The target is a tetratricopeptide repeat protein from Pseudomonadota, or possibly one domain of it: MLWGTLVHTAVAVDMIDTSIVQKSLQSGNTSTALQQVDALLEVRPDSPELLFVKARVLVASGAEDAAIGLYEQLIVDHPGMPEPYNNLSVLYAARGDTARAAELLQRALEIHPVYSTIYRNLSQVYADRAIAAYRKALRSDSSEPATPRAPLELSPIRSLTHPGGRNP

The starting design is an 86-residue minibinder: DDDDDDDDDDEYERELRRQMKRLEKVIKEFFKLVKQILRLFRRIDDNDDDDDDEEDRKILRILARKLKKIFKDILKQVRWFLNRPD

Folding the sequences together gives this model.
Amino acid sequence: MLWGTLVHTAVAVDMIDTSIVQKSLQSGNTSTALQQVDALLEVRPDSPELLFVKARVLVASGAEDAAIGLYEQLIVDHPGMPEPYNNLSVLYAARGDTARAAELLQRALEIHPVYSTIYRNLSQVYADRAIAAYRKALRSDSSEPATPRAPLELSPIRSLTHPGGRNP
Amino acid sequence: DDDDDDDDDDEYERELRRQMKRLEKVIKEFFKLVKQILRLFRRIDDNDDDDDDEEDRKILRILARKLKKIFKDILKQVRWFLNRPD
């Protein structure tokens, strides 16, 4: 394992590599991905890259409350990172809190105004909120219960790469 | 570091910001109109005068048509964002 045994080589120390965790996540092996990222975090407990990947693993494993807590920690500790704002908005939108999702996405664009994923997500939140308000405005004195709406599914950001005009 | 890449990024950023400002302006107008419509419904519910109610209902029909037009514009602008590459 690179984080424990391979510290004896200077080349292994030069890299924090989340690709191993990402491969486990892509294969659907979320318990393995969690073990891998936790082992890396034992070496670098404050790494924003590893904390961000762990939050994504937590979402994939169904531990959404833990993922929310971790994204919120990243926002407090690293307020200049737009990606946790975006991914937190994805979770709130899925729970129907589109007002909070819009606020988070607006903050993310103040930090990094070239992230096309965030623009797309914000436009979807605006559409969803407009749809809800349109239905309310056209239902006059009806006491009919609101029809349940499908959750708004926004797009998460998968990596902390700097978007130099194009998002990789 | 490439000047061509920097110019393209700046222009794309300006386009995204311009289009989002357009959308947010229309969204603001839309919600203002929703508030007006809901206030008129409440006024009709509270008022016993049929002549006043009929005038408010005429205004509601005009505002409802305007709301529908603005709503369609919002959806068109959102589609522009969804069609952005990457």

The site is a long target helix running from about S116 to L138. It displays three tyrosines, Y119, Y126 and Y134, with small residues such as S123, A130, A133 and A137 forming low ground around them. The binder lays two helices along this surface, and its C-terminal tail sits near target S116.

Every structure here is computed, and every effect comes from a model's assessment of the interface, with nothing measured. Each design is compared with its parent, the best design up to that point.

We begin with D86Y, at the tip of the binder's tail, where the aspartate makes a backbone hydrogen bond to target S116. The predicted verdict is a gain. The tyrosine rests against target R120 instead, and the benefit may come from the broad surface an aromatic ring offers to an arginine. D86Y is carried forward.

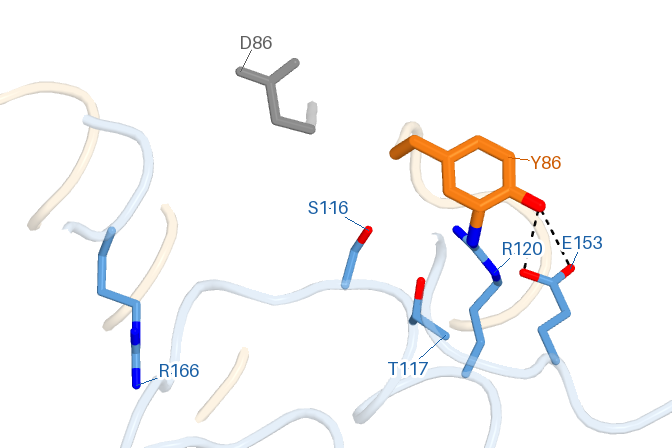
D86Y, with the old side chain in gray, the new one in orange, and target residues including S116 and R120 in blue. In every panel, a dashed line is a polar contact in that particular model; the discussion ignores those that don't recur across predictions.

Next comes L67E+K72D+L82A, all in binder helix 2. L67 lies against target Y134, K72 has no lasting target contact, and L82 grazes target R120, S123 and Q124. Judged against the parent, the modelled hold on the target is far looser. The model cannot place this binder reliably, so there are no new contacts to read. A charge in place of the leucine beside Y134 is a plausible cause, but the three substitutions can't be separated. None is kept.

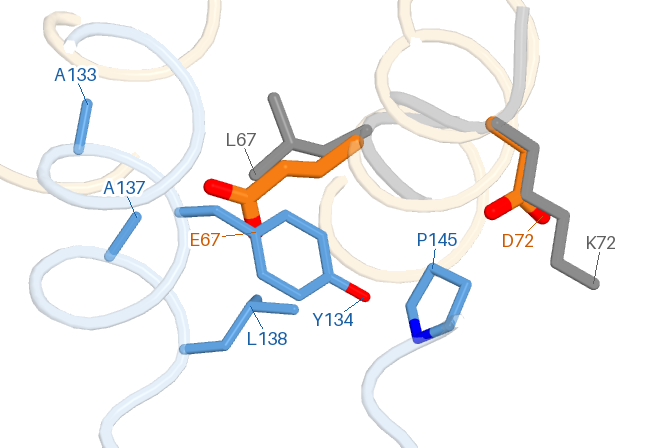
L67E and K72D, laid onto the earlier design's pose, with target Y134, A137 and L138.

L16I changes a helix 1 leucine that touches target Y119. Predicted binding is badly impaired, and the parent stays. No dependable bound arrangement emerges. Isoleucine has the same atoms as leucine but branches closer to the backbone, so the result suggests that shape matters here as well as hydrophobicity.

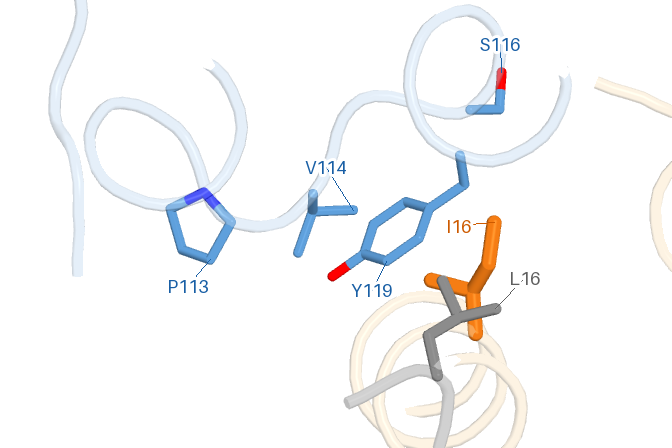
L16I beside target P113, V114, S116 and Y119.

L67Y puts an aromatic ring where the binder's leucine meets target Y134. Its computed effect is to reduce binding sharply, and it is dropped. The model is unsure where this binder sits. Two tyrosines can stack, but only with enough room and the right angle, and this position may offer neither.

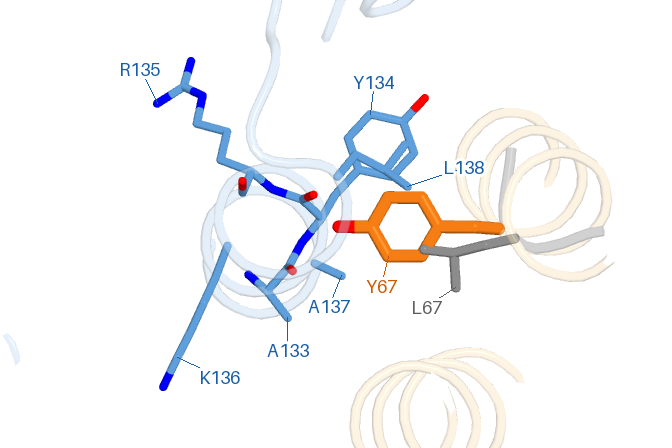
L67Y, laid onto the earlier design's pose, with target residues A133 through L138.

F41G removes a helix 1 side chain that only brushes target A137. Predicted affinity stays about the same, so the parent is retained. The glycine makes no persistent contact, and the binder's tail loses backbone hydrogen bonds from R84 to target R120 and from P85 to target S116. Apparently neither the phenyl ring nor those bonds contribute much in this parent.

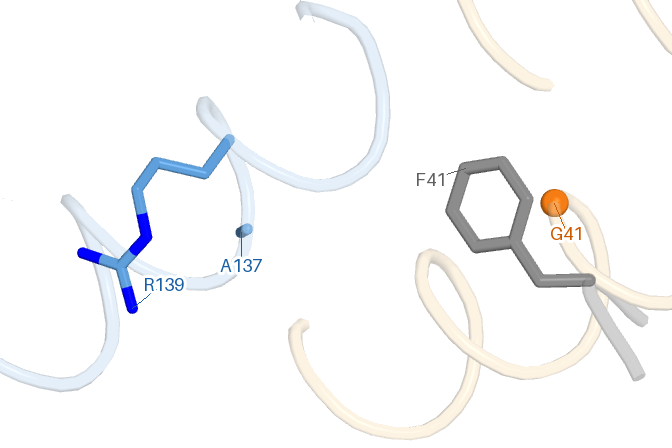
F41G with target A137 and R139.

K68E reverses the charge of a helix 2 lysine that leans on target Y134. We'd expect binding to be much weaker than the parent's, and the lysine stays. The glutamate still touches Y134. Binder P85 loses its bond to target S116, but that also happened harmlessly with F41G, so the contacts don't explain the drop. Perhaps the tyrosine ring prefers lysine's long chain and positive charge.

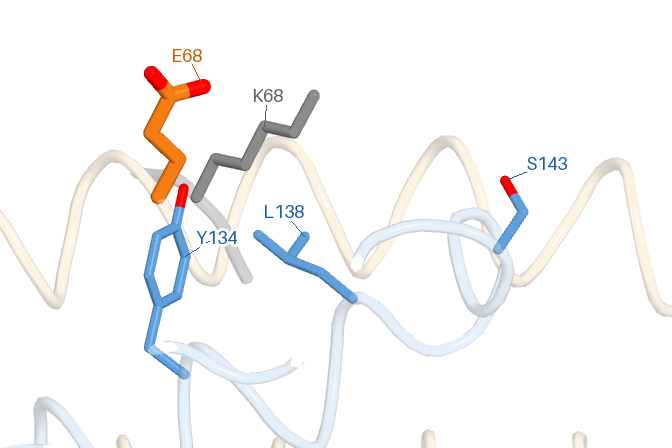
K68E with target Y134, L138 and S143.

F30M replaces a helix 1 phenylalanine that covers target A130 and meets Y134. The computed verdict is a large loss, so F30 remains. The variant has no trustworthy placement on the target. Methionine is hydrophobic too, but a flexible chain probably fills the space over a small alanine less well than a flat, rigid ring.

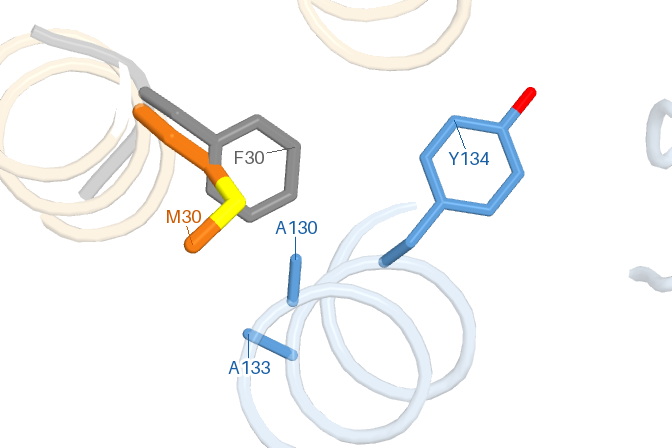
F30M, laid onto the earlier design's pose, with target A130, A133 and Y134.

I74Y enlarges a helix 2 residue that also touches target A130. Next to the parent's, its predicted grip is far looser, and it is set aside. The model settles on no clear complex. Binder F30 and F71 already share that alanine, so a tyrosine may simply crowd them.

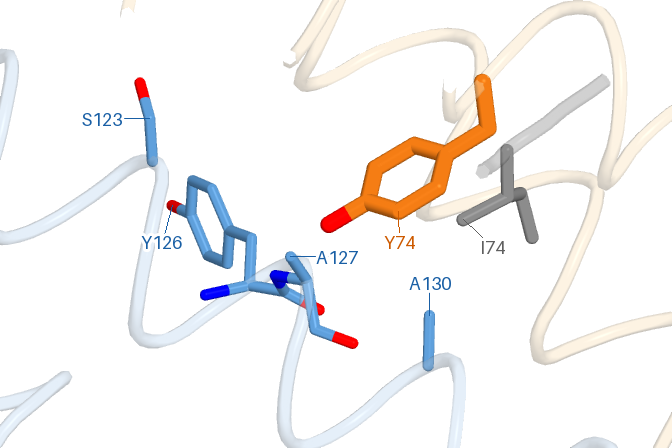
I74Y with target S123, Y126, A127 and A130.

L38I+F41Y+L82Q changes three binder residues with only glancing contacts: L38 with target K136 and A137, F41 with A137, and L82 with R120, S123 and Q124. Binding-wise, the design is predicted to be greatly improved. I38 has no regular partner in this model, Y41 lies against target R139, and Q82 hydrogen bonds to target S123 and the backbone of R120. Binder P85 loses its bond to target S116. Trading marginal hydrophobic contacts for better-defined ones at both ends of the site probably helps, though no single substitution can take the credit. All three join D86Y in the new parent.

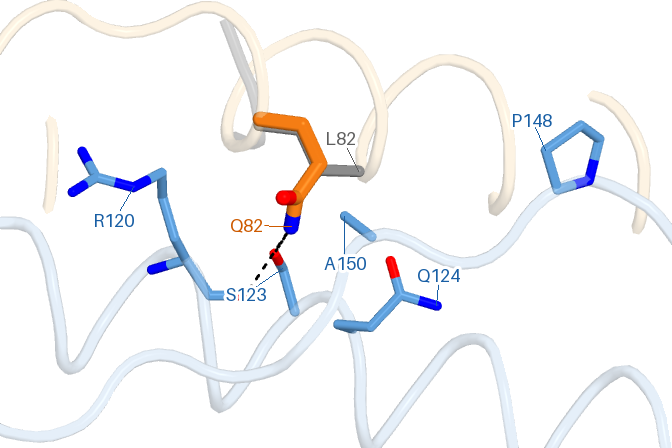
L82Q with target residues including R120, S123 and Q124.

E29I replaces a helix 1 glutamate that has no consistent contact with the target. Predicted affinity goes up. The isoleucine has no such contact either, although the backbone bond from binder P85 to target S116 returns. The contacts give no direct explanation, and the substitution may act through the binder's own packing or its reduced negative charge. E29I is added to the parent.

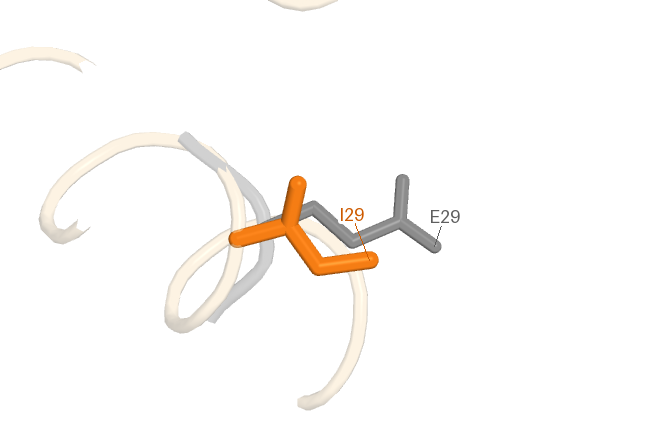
E29I, with no target residue close enough to be drawn.

L16I now comes up on this newer parent, where the leucine touches both target S116 and Y119. We'd expect weaker binding than the parent's, so L16 is kept. The isoleucine reaches Y119 but not S116, and binder P85 also lets go of S116. As before, the position of the branch seems to make isoleucine a poorer fit.

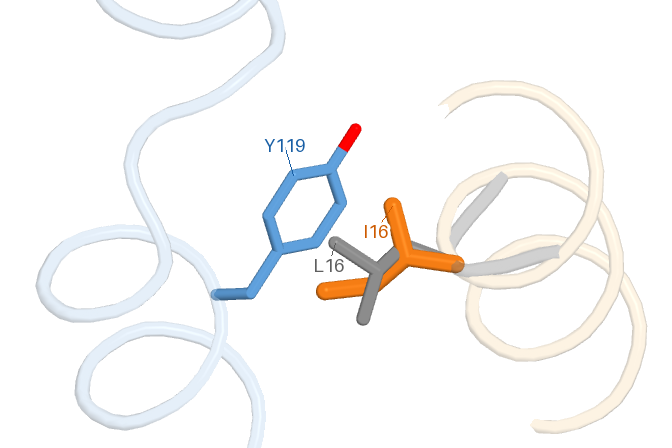
L16I beside target Y119, with the old binder laid onto the new pose.

L67Q swaps the binder leucine next to target Y134 for a neutral polar residue. The predicted verdict is a heavy loss, and the parent stands. The glutamine still meets Y134, and binder Q82 picks up target A150, while binder L16 and P85 both lose target S116. Merely touching Y134 appears insufficient, perhaps because an amide pays to shed its water where a leucine is readily buried.

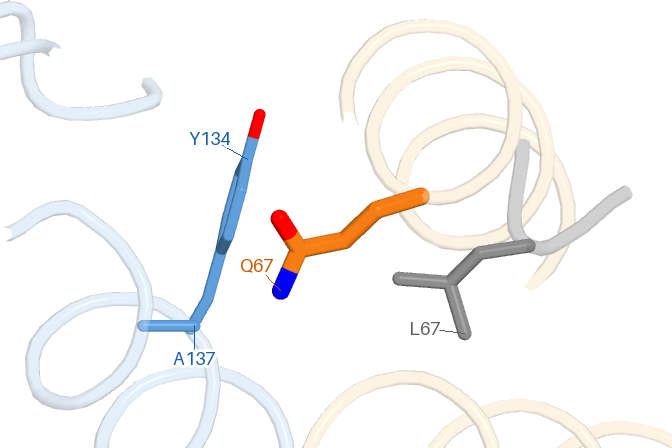
L67Q with target Y134 and A137.

L23E+I27V+L67F alters both binder helices. L23 contacts target S123 and Y126, I27 contacts Y126, and L67 contacts Y134. Compared with the parent, the computed hold is far looser, and nothing is carried forward. The binder's position is too uncertain to assign contacts. A buried charge at 23, a shorter side chain at 27 and extra bulk at 67 could each contribute.

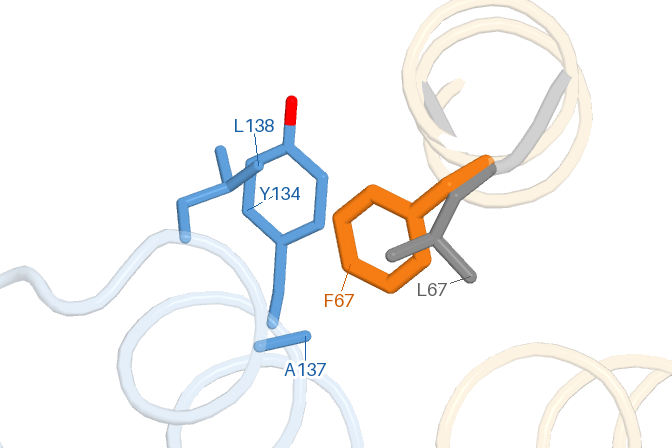
L67F, laid onto the earlier design's pose, with target Y134, A137 and L138.

Y41Q replaces the binder tyrosine lying against target R139. Modelled binding is impaired, so the tyrosine stays. The glutamine keeps that contact and hydrogen bonds to the backbone of target A137. Elsewhere, binder E13 gains target P113 and binder L67 and K68 gain target L138, while L16 and P85 lose target S116. The binder may be shifting a little, with the added contacts failing to make up for a ring against the arginine.

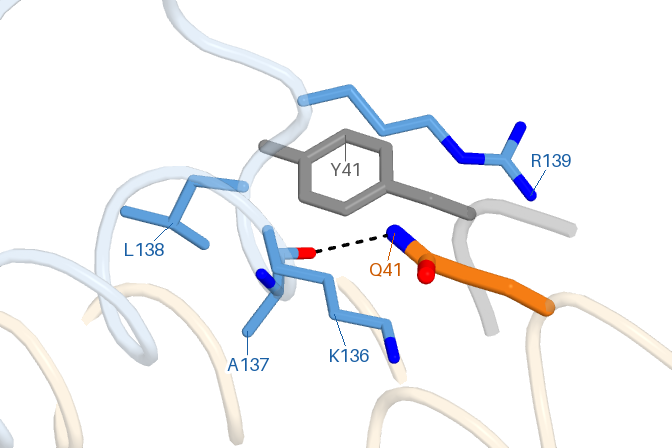
Y41Q with target K136, A137, L138 and R139.

F81L shrinks a helix 2 residue that spans target Y119 and S123. Relative to the parent, it is predicted to reduce binding greatly, and it is discarded. The leucine touches only S123, and binder L16 and P85 again lose target S116. The phenyl ring's reach to Y119 likely helps seat this whole end of the binder.

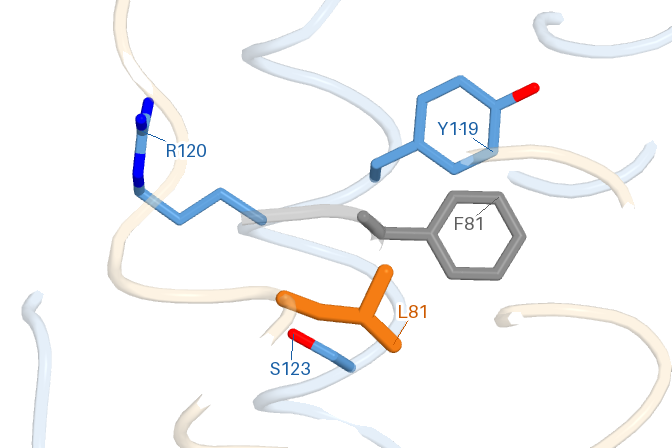
F81L with target Y119, R120 and S123.

R17Q+I27L+Y86D combines two helix 1 substitutions with a return to the original tail. In the parent, R17 touches target H112 and Y119, and I27 touches Y126. Binder Y86 hydrogen bonds to target R120 and S155 and nestles against R120, R166 and N167. Predicted affinity is essentially unchanged, and the parent is retained.

Q17 keeps the contact with target Y119 and hydrogen bonds to it and to the backbone of L109. L27 still meets target Y126, and D86 forms a salt bridge with target R120. Binder F31 gains target A130, Y41 moves from target R139 to S140, and binder D45 loses its salt bridge to R139. Since D86Y helped on its own, the new polar contacts may be offsetting the lost ring, but the individual effects are unknown.

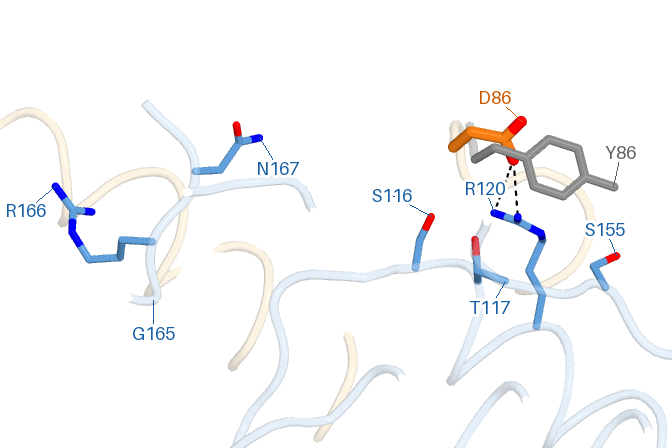
Y86D with target residues including R120, S155, R166 and N167.

Y41N puts a short amide in place of the binder tyrosine on target R139. We'd expect binding to be weaker than the parent's, and it is not adopted. Like glutamine, the asparagine touches R139 and bonds to the backbone of target A137. Binder I38, L67 and F71 gain target A137, L138 and P145 respectively, while L16 loses target S116. Both amides fall short despite their new hydrogen bond, which suggests that R139 is better served by tyrosine's ring.

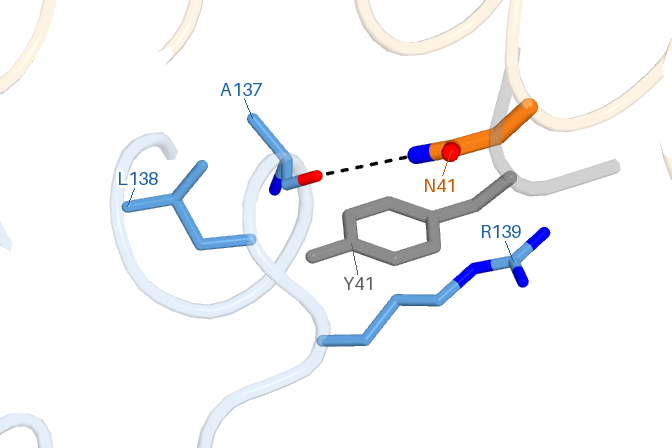
Y41N with target A137, L138 and R139.

The best design overall is E29I+L38I+F41Y+L82Q+D86Y, which has a confidently modelled interface and is predicted to bind far better than the start: DDDDDDDDDDEYERELRRQMKRLEKVIKIFFKLVKQIIRLYRRIDDNDDDDDDEEDRKILRILARKLKKIFKDILKQVRWFQNRPY

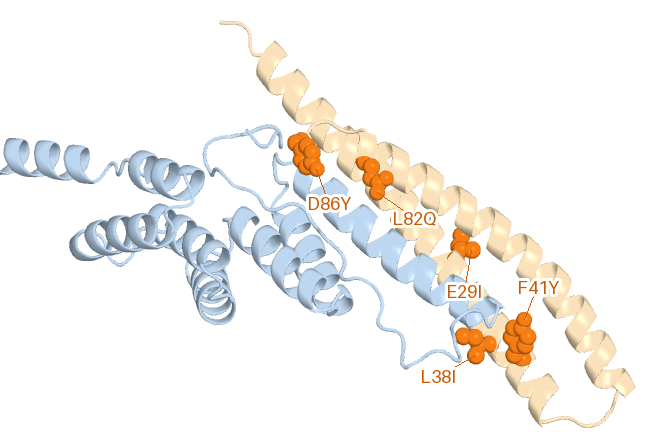
The final complex, with the target in pale blue, the binder in pale orange, and the side chains that differ from the start as orange spheres.

The predictions favor a closely fitted hydrophobic strip along the target helix. Around target Y119, that means leucine at binder position 16 and phenylalanine at 81. Around target A130 and Y134, it means phenylalanine at 30, isoleucine at 74 and leucine at 67, with lysine preferred over glutamate at 68. In the middle, binder M20, L23 and I27 surround target Y126 and E24 hydrogen bonds to it, while F31, V34 and F71 cover the target's alanines, though none of these was tested alone.

The room for predicted gains lies outside that strip. Tyrosine at binder position 41 suits target R139 better than either amide, and glutamine at 82 supplies hydrogen bonds to target R120 and S123 as part of a favorable trio of substitutions. Tyrosine at 86 also pairs well with R120, although aspartate did about as well alongside two other changes. Isoleucine at 29 helps without any steady target contact.

The predictions argue against polar or bulky replacements for binder L67, a larger residue at 74, a shifted branch at 16, and giving up the rings at 30 and 81. On this target, even a conservative-looking substitution in the strip can be costly, and an extra hydrogen bond does not guarantee better predicted binding.